# A nanobody against a DUF1642 domain-containing protein from Bacilli

Target sequence: MNKEMISEELLKDYYEIFSDSAKIKDFSSYYKALVQIIKKYPLEFNNEVRDEWGLNELIIIDENEYIVDKPDLCLSMERKRLVRKYEDIDTLAMAIRDTLWDMVTIYSGKNCPLTPNDELRYIKIVYKDSSNKILLECAECGWTEDIDGDEYTGPIGKVFPVREGEVEKYIK

Starting nanobody, numbered sequentially along the chain: QVQLQESGGGLVQAGGSLRLSCVASGRFANIDNIVWFRQAPGKERKFVAAIVGEYITFAESVKGRFTISRDNAKNTVHLQMNSLKPEDTAVYYCHSRNSITRNYYWGKGTQVTVSS

Computed backbone of the complex, before any changes:
Amino acid sequence: MNKEMISEELLKDYYEIFSDSAKIKDFSSYYKALVQIIKKYPLEFNNEVRDEWGLNELIIIDENEYIVDKPDLCLSMERKRLVRKYEDIDTLAMAIRDTLWDMVTIYSGKNCPLTPNDELRYIKIVYKDSSNKILLECAECGWTEDIDGDEYTGPIGKVFPVREGEVEKYIK
Amino acid sequence: QVQLQESGGGLVQAGGSLRLSCVASGRFANIDNIVWFRQAPGKERKFVAAIVGEYITFAESVKGRFTISRDNAKNTVHLQMNSLKPEDTAVYYCHSRNSITRNYYWGKGTQVTVSS
């Protein structure tokens, strides 16, 4: 059995999210619909797939608190990405991960010191004692630093998006 | 899932050399971002060396003694440790941020012991 296959029913439901008949018009509704796909198909989006693509951290947040008003993000561009053919569950999970992050990513305005064309994003890491830390991370190369600009050399595990209110003092 | 495995640790006399390897395996495994840490008993993990894309960085305590390289054909990063000192004694960990999955992975560690 190939655990990476996508059922025809899953693909049908997924493509329906972006059809004109679905009438989804805002990012919060798209976020919710994508999360519902992950939840509706637990055999395909099993623990291994959800862990590998960081989906668990994205499905548990309240999207109404995390969706960022982004004038550059366009639903038609998201539809082009999301209606592509997918070979297996991993390529679909990657596309969903990217789409969910696009809606909740807050960029710092600072370029990555190792790959200067890439902008650092805010991430939140949560420790076992429930304390957390906000870091700057290059999504492309993984360079990570604290808010003072010093390289972060500690362990990282699960990564969460940040709310705008958690970082606005650093942006302005 | 992506997995990392270290090898090459052992017991060596001061002034000697060891070569550690970190092998990445799994469908989306890559070695684009590999960081070596070490942890002495009772102490925090400390950064040793990194290879991130084309950039190589070393902790000040190991500069000039350690080198790091990538073997893309074998999905392996090597840490060459020369002129070893007793203070280099630690468990050495391979840590990776995977550019495809955007997740973070750890190996189980390999013990390096440098006798005086």

All structures and binding outcomes described here were computed, and none was measured.

## Trial 1

R97L and Y104W altered CDR3. Binder Arg97 had formed a salt bridge with target Glu137 and a hydrogen bond to the Ala139 backbone, while Tyr104 had bonded to Glu137 and rested on Ile156 and Val159.

The variant was a poorer predicted binder and was dropped. Trp104 still bonded to Glu137, but Leu97 only packed along target residues 139–142. Losing the arginine's polar contacts probably cost more than packing could repay.

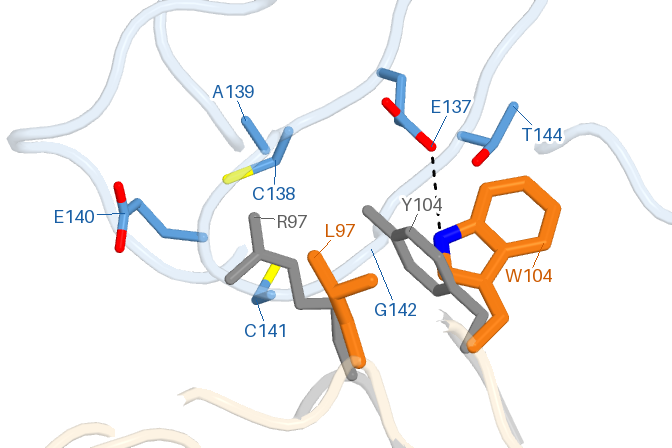
R97L and Y104W near target Glu137 and Ala139, with the old binder overlaid on the new pose (old side chains gray, new orange, target blue). The close-ups each come from a single predicted structure, whose polar contacts are dashed; the discussion ignores those that don't recur across predictions.

## Trial 2

Y55F and T57N altered CDR2, where Tyr55 had leaned on target Leu114 and Thr57 had made no lasting contact.

This gave a better predicted binder, which became the working design. Asn57 packed against Leu114 and hydrogen-bonded to its backbone, Phe55 settled on Thr115 and Pro116, and binder Ala50 also reached Leu114. A firmer hold on this loop may have outweighed contacts lost at binder Phe28 and Ile100.

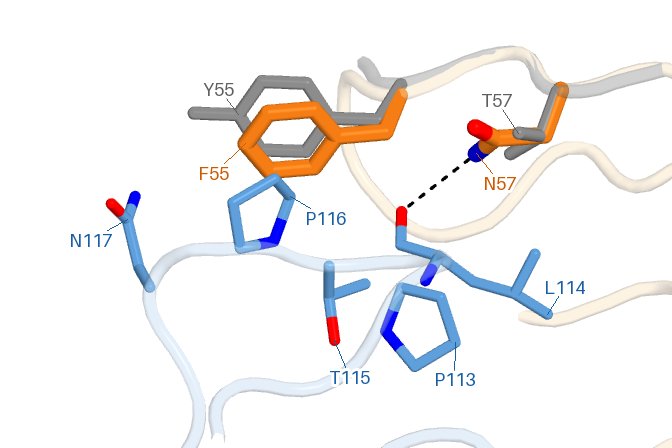
Y55F and T57N beside target Pro113 to Asn117, with the old binder overlaid on the new pose.

## Trial 3

N103H and Y104N came next, in CDR3. Asn103 had bonded to the backbone of target Glu52 and touched Trp53; Tyr104 had bonded to Glu137 and touched Gly142.

The result was a better predicted binder, and both changes were kept. His103 reproduced the asparagine's contacts, Asn104 only grazed the target, and framework Phe37 reached target Glu151. These contacts do not readily explain the gain.

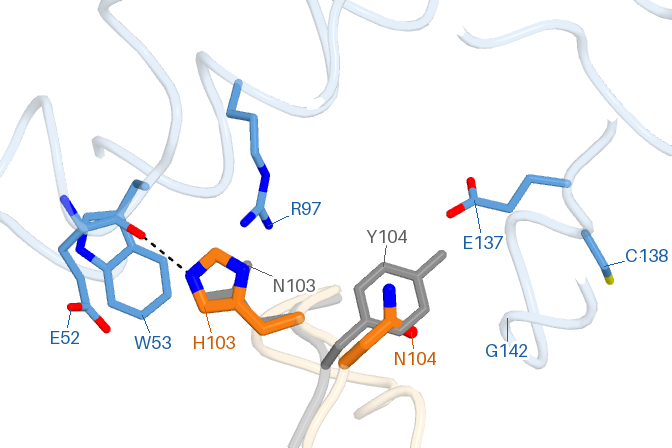
N103H and Y104N with target Glu52, Trp53, Glu137 and Gly142.

## Trial 4

F55W enlarged the CDR2 ring lying on target Thr115 and Pro116. R102E reversed a CDR3 charge that had paired with target Asp98, close to target Arg97.

The pair made a far poorer predicted binder and was discarded. Trp55 kept the same partners, but Glu102 put a negative charge beside Asp98. Trading a salt bridge for repulsion was the likelier cause.

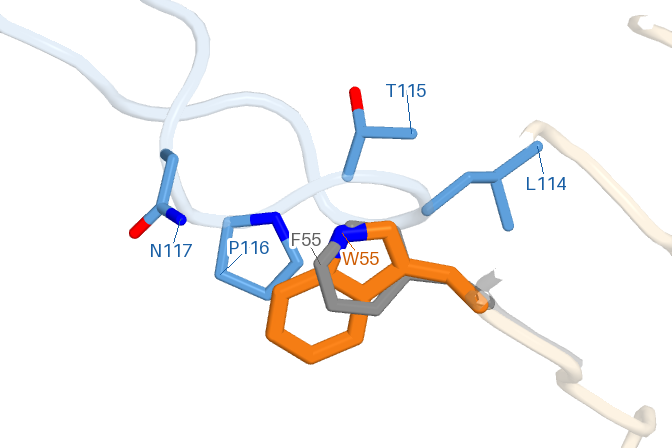
F55W beside target Thr115 and Pro116.

## Trial 5

F55I removed the ring from target Thr115 and Pro116, and R97S shortened the binder residue linking target Glu137 and Ala139.

A far poorer predicted binder resulted, so the working design stood. Ile55 scarcely reached the loop. Ser97 bonded to the Glu140 backbone but offered no salt bridge, and framework Phe37 and Phe47 lost contacts too. Both replacements were probably too short to serve their sites.

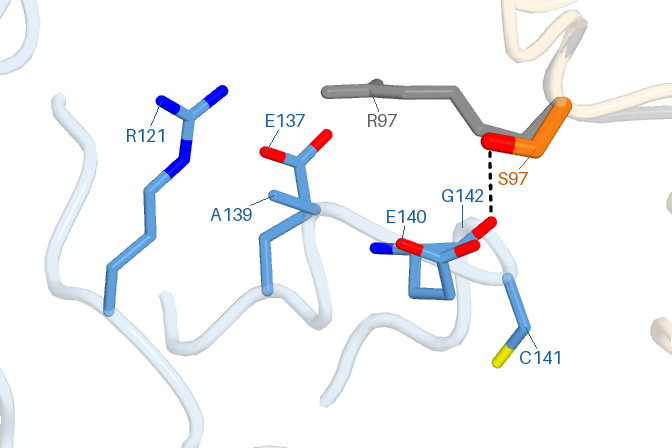
R97S among target Arg121, Glu137 and Ala139 to Gly142.

## Trial 6

F28D put an acid in CDR1 where Phe28 had packed on target Met94. R97G removed the binder side chain that paired with target Glu137.

This was a far poorer predicted binder and was not kept. It could not be placed reliably on the target, plausibly because a hydrophobic contact and a charged anchor vanished together.

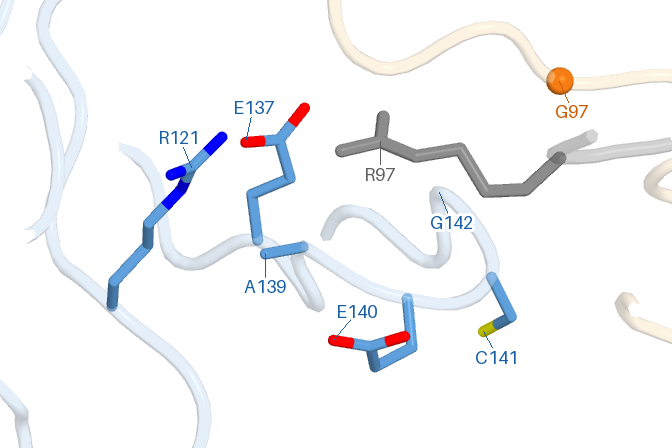
R97G with target Glu137 and Ala139 to Gly142.

## Trial 7

R27H replaced a CDR1 arginine that bridged to target Asp88 and Asp90. H103R replaced the CDR3 histidine against target Glu52 and Trp53.

The variant was about as good a predicted binder, and the working design stayed. His27 only brushed the target, while Arg103 bonded to the Asp51 backbone and touched Gly54. Either the salt bridges mattered little, or a new positive charge near the acidic Asp51 and Glu52 compensated.

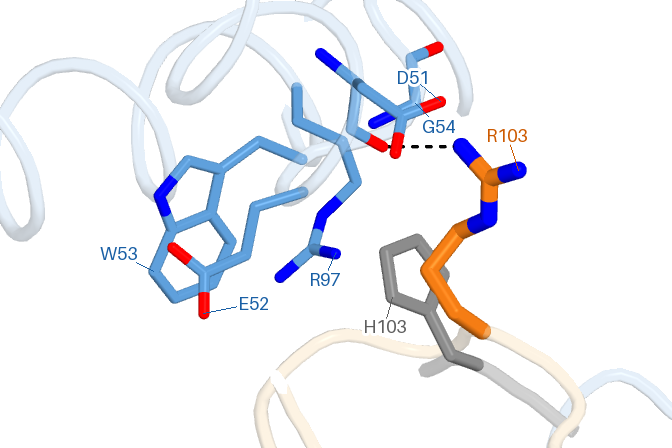
H103R beside target Asp51 to Gly54.

## Trial 8

F28G stripped away the ring on target Met94. T101S removed a methyl group from a CDR3 threonine that lay on target Trp53, its backbone bonded to target Arg97.

Together they produced a far poorer predicted binder, which was set aside. No dependable pose emerged. Lost nonpolar packing and a more flexible CDR1 could both have contributed.

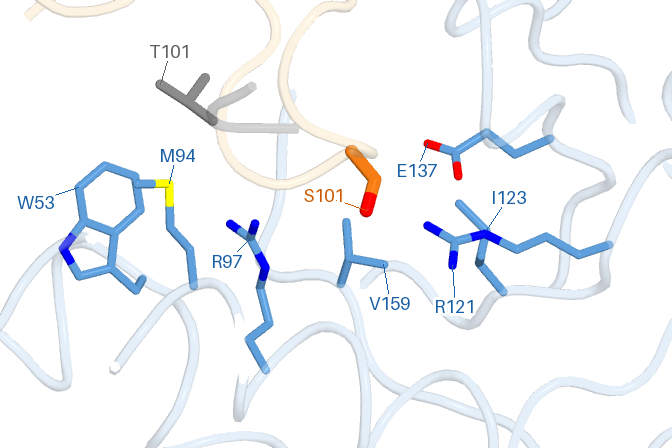
T101S near target Trp53, Met94 and Arg97, with the variant overlaid on the earlier design's pose.

## Trial 9

F55Y and H103N restored two starting residues. Phe55 had been resting on target Thr115 and Pro116, and His103 on Trp53, bonded to the Glu52 backbone.

This combination was a better predicted binder and became the working design. Both residues kept those contacts and added a hydrogen bond, Tyr55 to target Asn117 and Asn103 to target Arg97. Binder Arg102 also no longer crowded that arginine. Any of these could have helped, and the reversions suggested that Asn57 and Asn104 had driven the earlier gains.

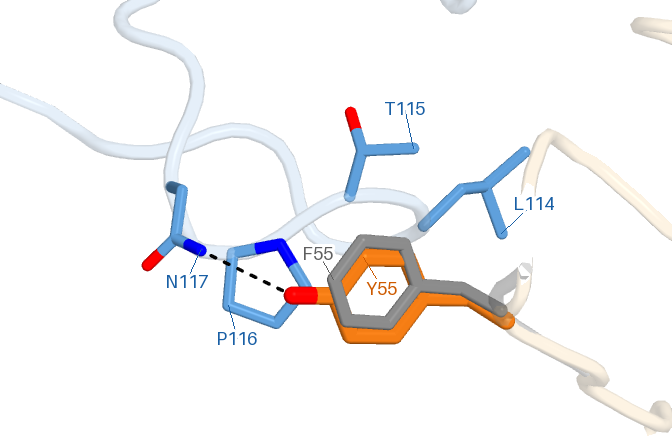
F55Y beside target Thr115, Pro116 and Asn117.

## Trial 10

V52I enlarged a CDR2 residue touching target Thr115 and Cys141, while Y55F removed the hydroxyl bonded to Asn117.

The variant was neither a better nor a poorer predicted binder, and was not adopted. Ile52 gained contact with Leu114 as binder Ala50 lost it, and Phe55 stayed on Thr115 and Pro116. The Asn117 bond was apparently modest in value, or offset by the isoleucine.

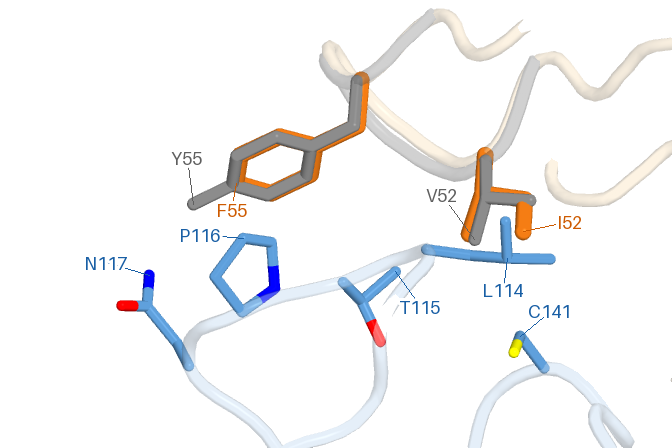
V52I and Y55F with target Leu114 to Asn117 and Cys141.

## Trial 11

R27H replaced the arginine now paired with target Glu87 and Asp88. N104H enlarged a residue that only skimmed Glu137 and Gly142.

The outcome was a poorer predicted binder, leaving the working design unchanged. His27 touched only target Met1. His104 bonded to Glu137, but binder Asn103 lost its bond to target Arg97. Since His27 had been tolerated in trial 7, a ring at 104 may have shared the blame by disturbing its neighbour.

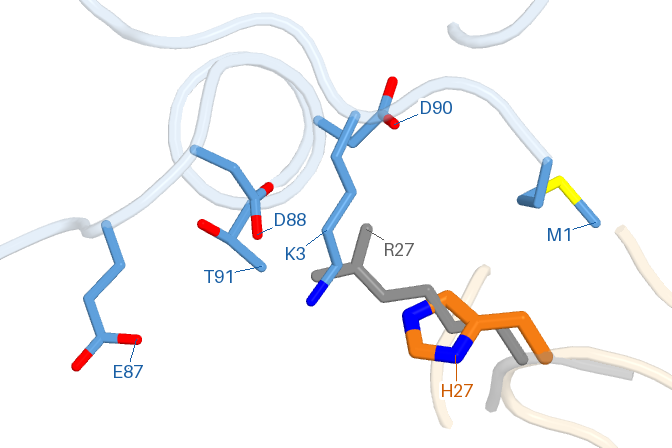
R27H near target Met1, Glu87 and Asp88.

## Trial 12

R27N neutralized the partner of target Glu87 and Asp88. H95E introduced an acid at the base of CDR3, where His95 had lightly touched target Cys141.

This far poorer predicted binder was dropped. With no trustworthy pose, the cause was uncertain, though both changes made the binder more negative against a surface rich in acids.

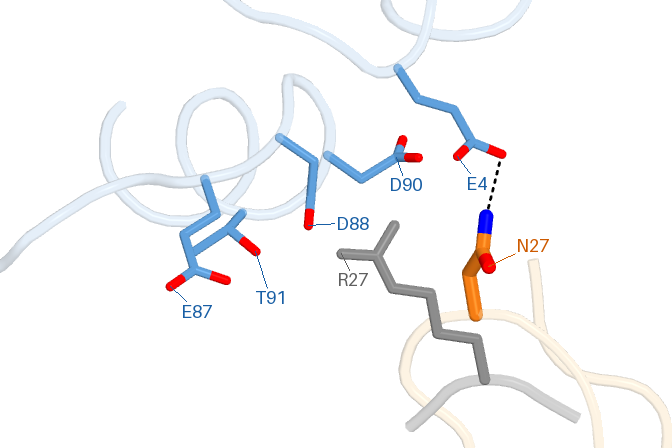
R27N near target Glu87, Asp88 and Asp90.

## Trial 13

Y55L replaced the ring spanning target Thr115 to Asn117. R102T replaced an arginine that by then formed a salt bridge with target Glu140.

These changes yielded a far poorer predicted binder and were not retained. Leu55 made no persistent contact, and Thr102 merely touched Ile156. As with isoleucine, an aliphatic residue at 55 seemed unable to cover the loop, and the lost salt bridge probably added to the cost.

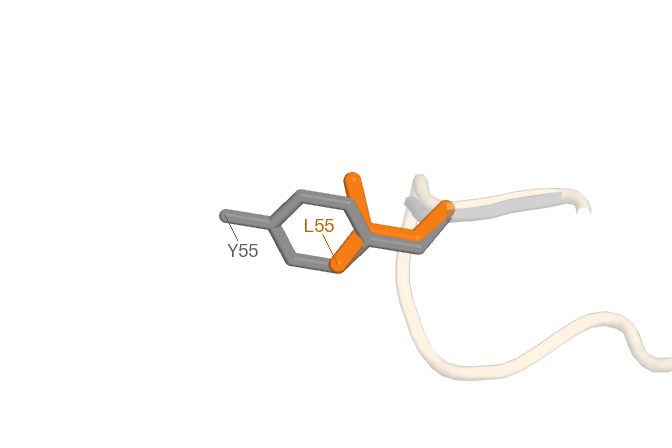
Y55L, with the old binder overlaid on the new pose and no target residue near enough to draw.

## Trial 14

N57W and T101W introduced two bulky rings. Asn57 had held target Leu114, and Thr101 had sat against Trp53 and Met94, its backbone bonded to target Arg97.

The design was a far poorer predicted binder, so it was discarded. It docked differently, with Trp57 on target Thr115 and Trp101 on Thr144 and Tyr152. One or both rings probably did not fit the original arrangement.

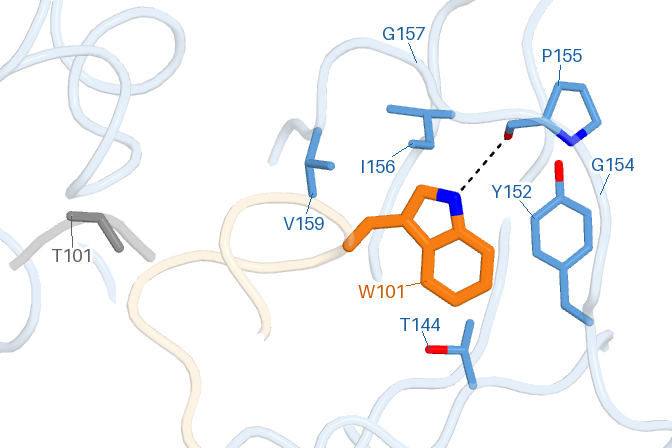
T101W near target Thr144 and Tyr152, with the old binder overlaid on the new pose.

## Trial 15

F28M replaced the ring on target Met94, and N57R lengthened the residue bonded to the backbone of target Leu114.

The variant proved a poorer predicted binder and was not carried forward. Met28 still touched Met94, although binder Thr101 no longer did. Arg57 packed on Leu114 but bonded to the Pro113 backbone instead. Looser packing or a less suitable hydrogen bond might explain the decline.

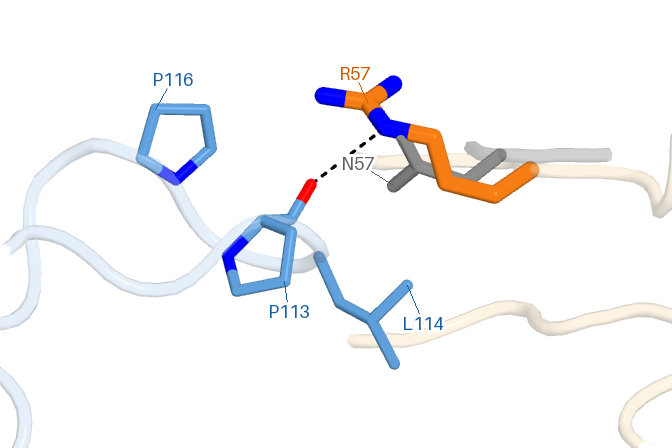
N57R beside target Pro113, Leu114 and Pro116.

## The final design

The best design came from trial 9. It differed from the start only by T57N and Y104N, yet was a far better predicted binder, with a confidently modelled interface.

Final sequence: QVQLQESGGGLVQAGGSLRLSCVASGRFANIDNIVWFRQAPGKERKFVAAIVGEYINFAESVKGRFTISRDNAKNTVHLQMNSLKPEDTAVYYCHSRNSITRNNYWGKGTQVTVSS

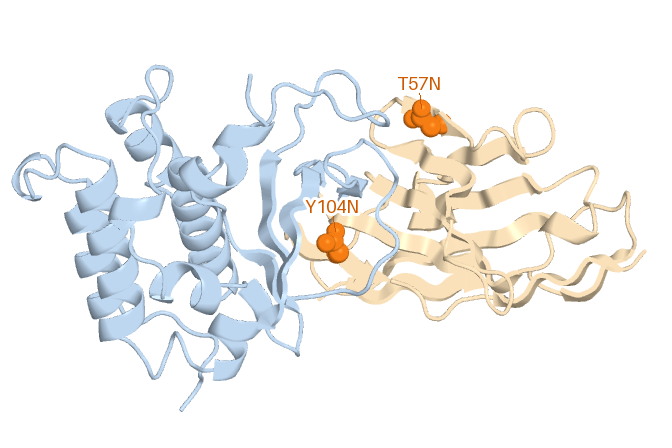
The final complex, with the target pale blue, the binder pale orange and side chains differing from the start as orange spheres.

## What this target wants

Because changes came in pairs, preferences at single positions remained inferences. On the target's Leu114–Asn117 loop, the predictions favored Asn57 for its bond to the backbone, a Tyr or Phe ring at binder position 55, and Val or Ile at 52. They favored binder Arg97 against target Glu137, Arg102 near Asp98 or Glu140 and, less firmly, Arg27 near Glu87 and Asp88. Around target Trp53 and Met94, they favored Phe28 and Thr101 for packing and Asn103 for hydrogen bonds. At binder position 104, a small asparagine fared better than the rings tried, despite hardly touching the target.

The predictions argued against new acids at binder positions 28, 95 and 102, giving up the arginine at 97 or 102, aliphatic residues at 55, removing the ring at 28, and placing tryptophans at both 57 and 101.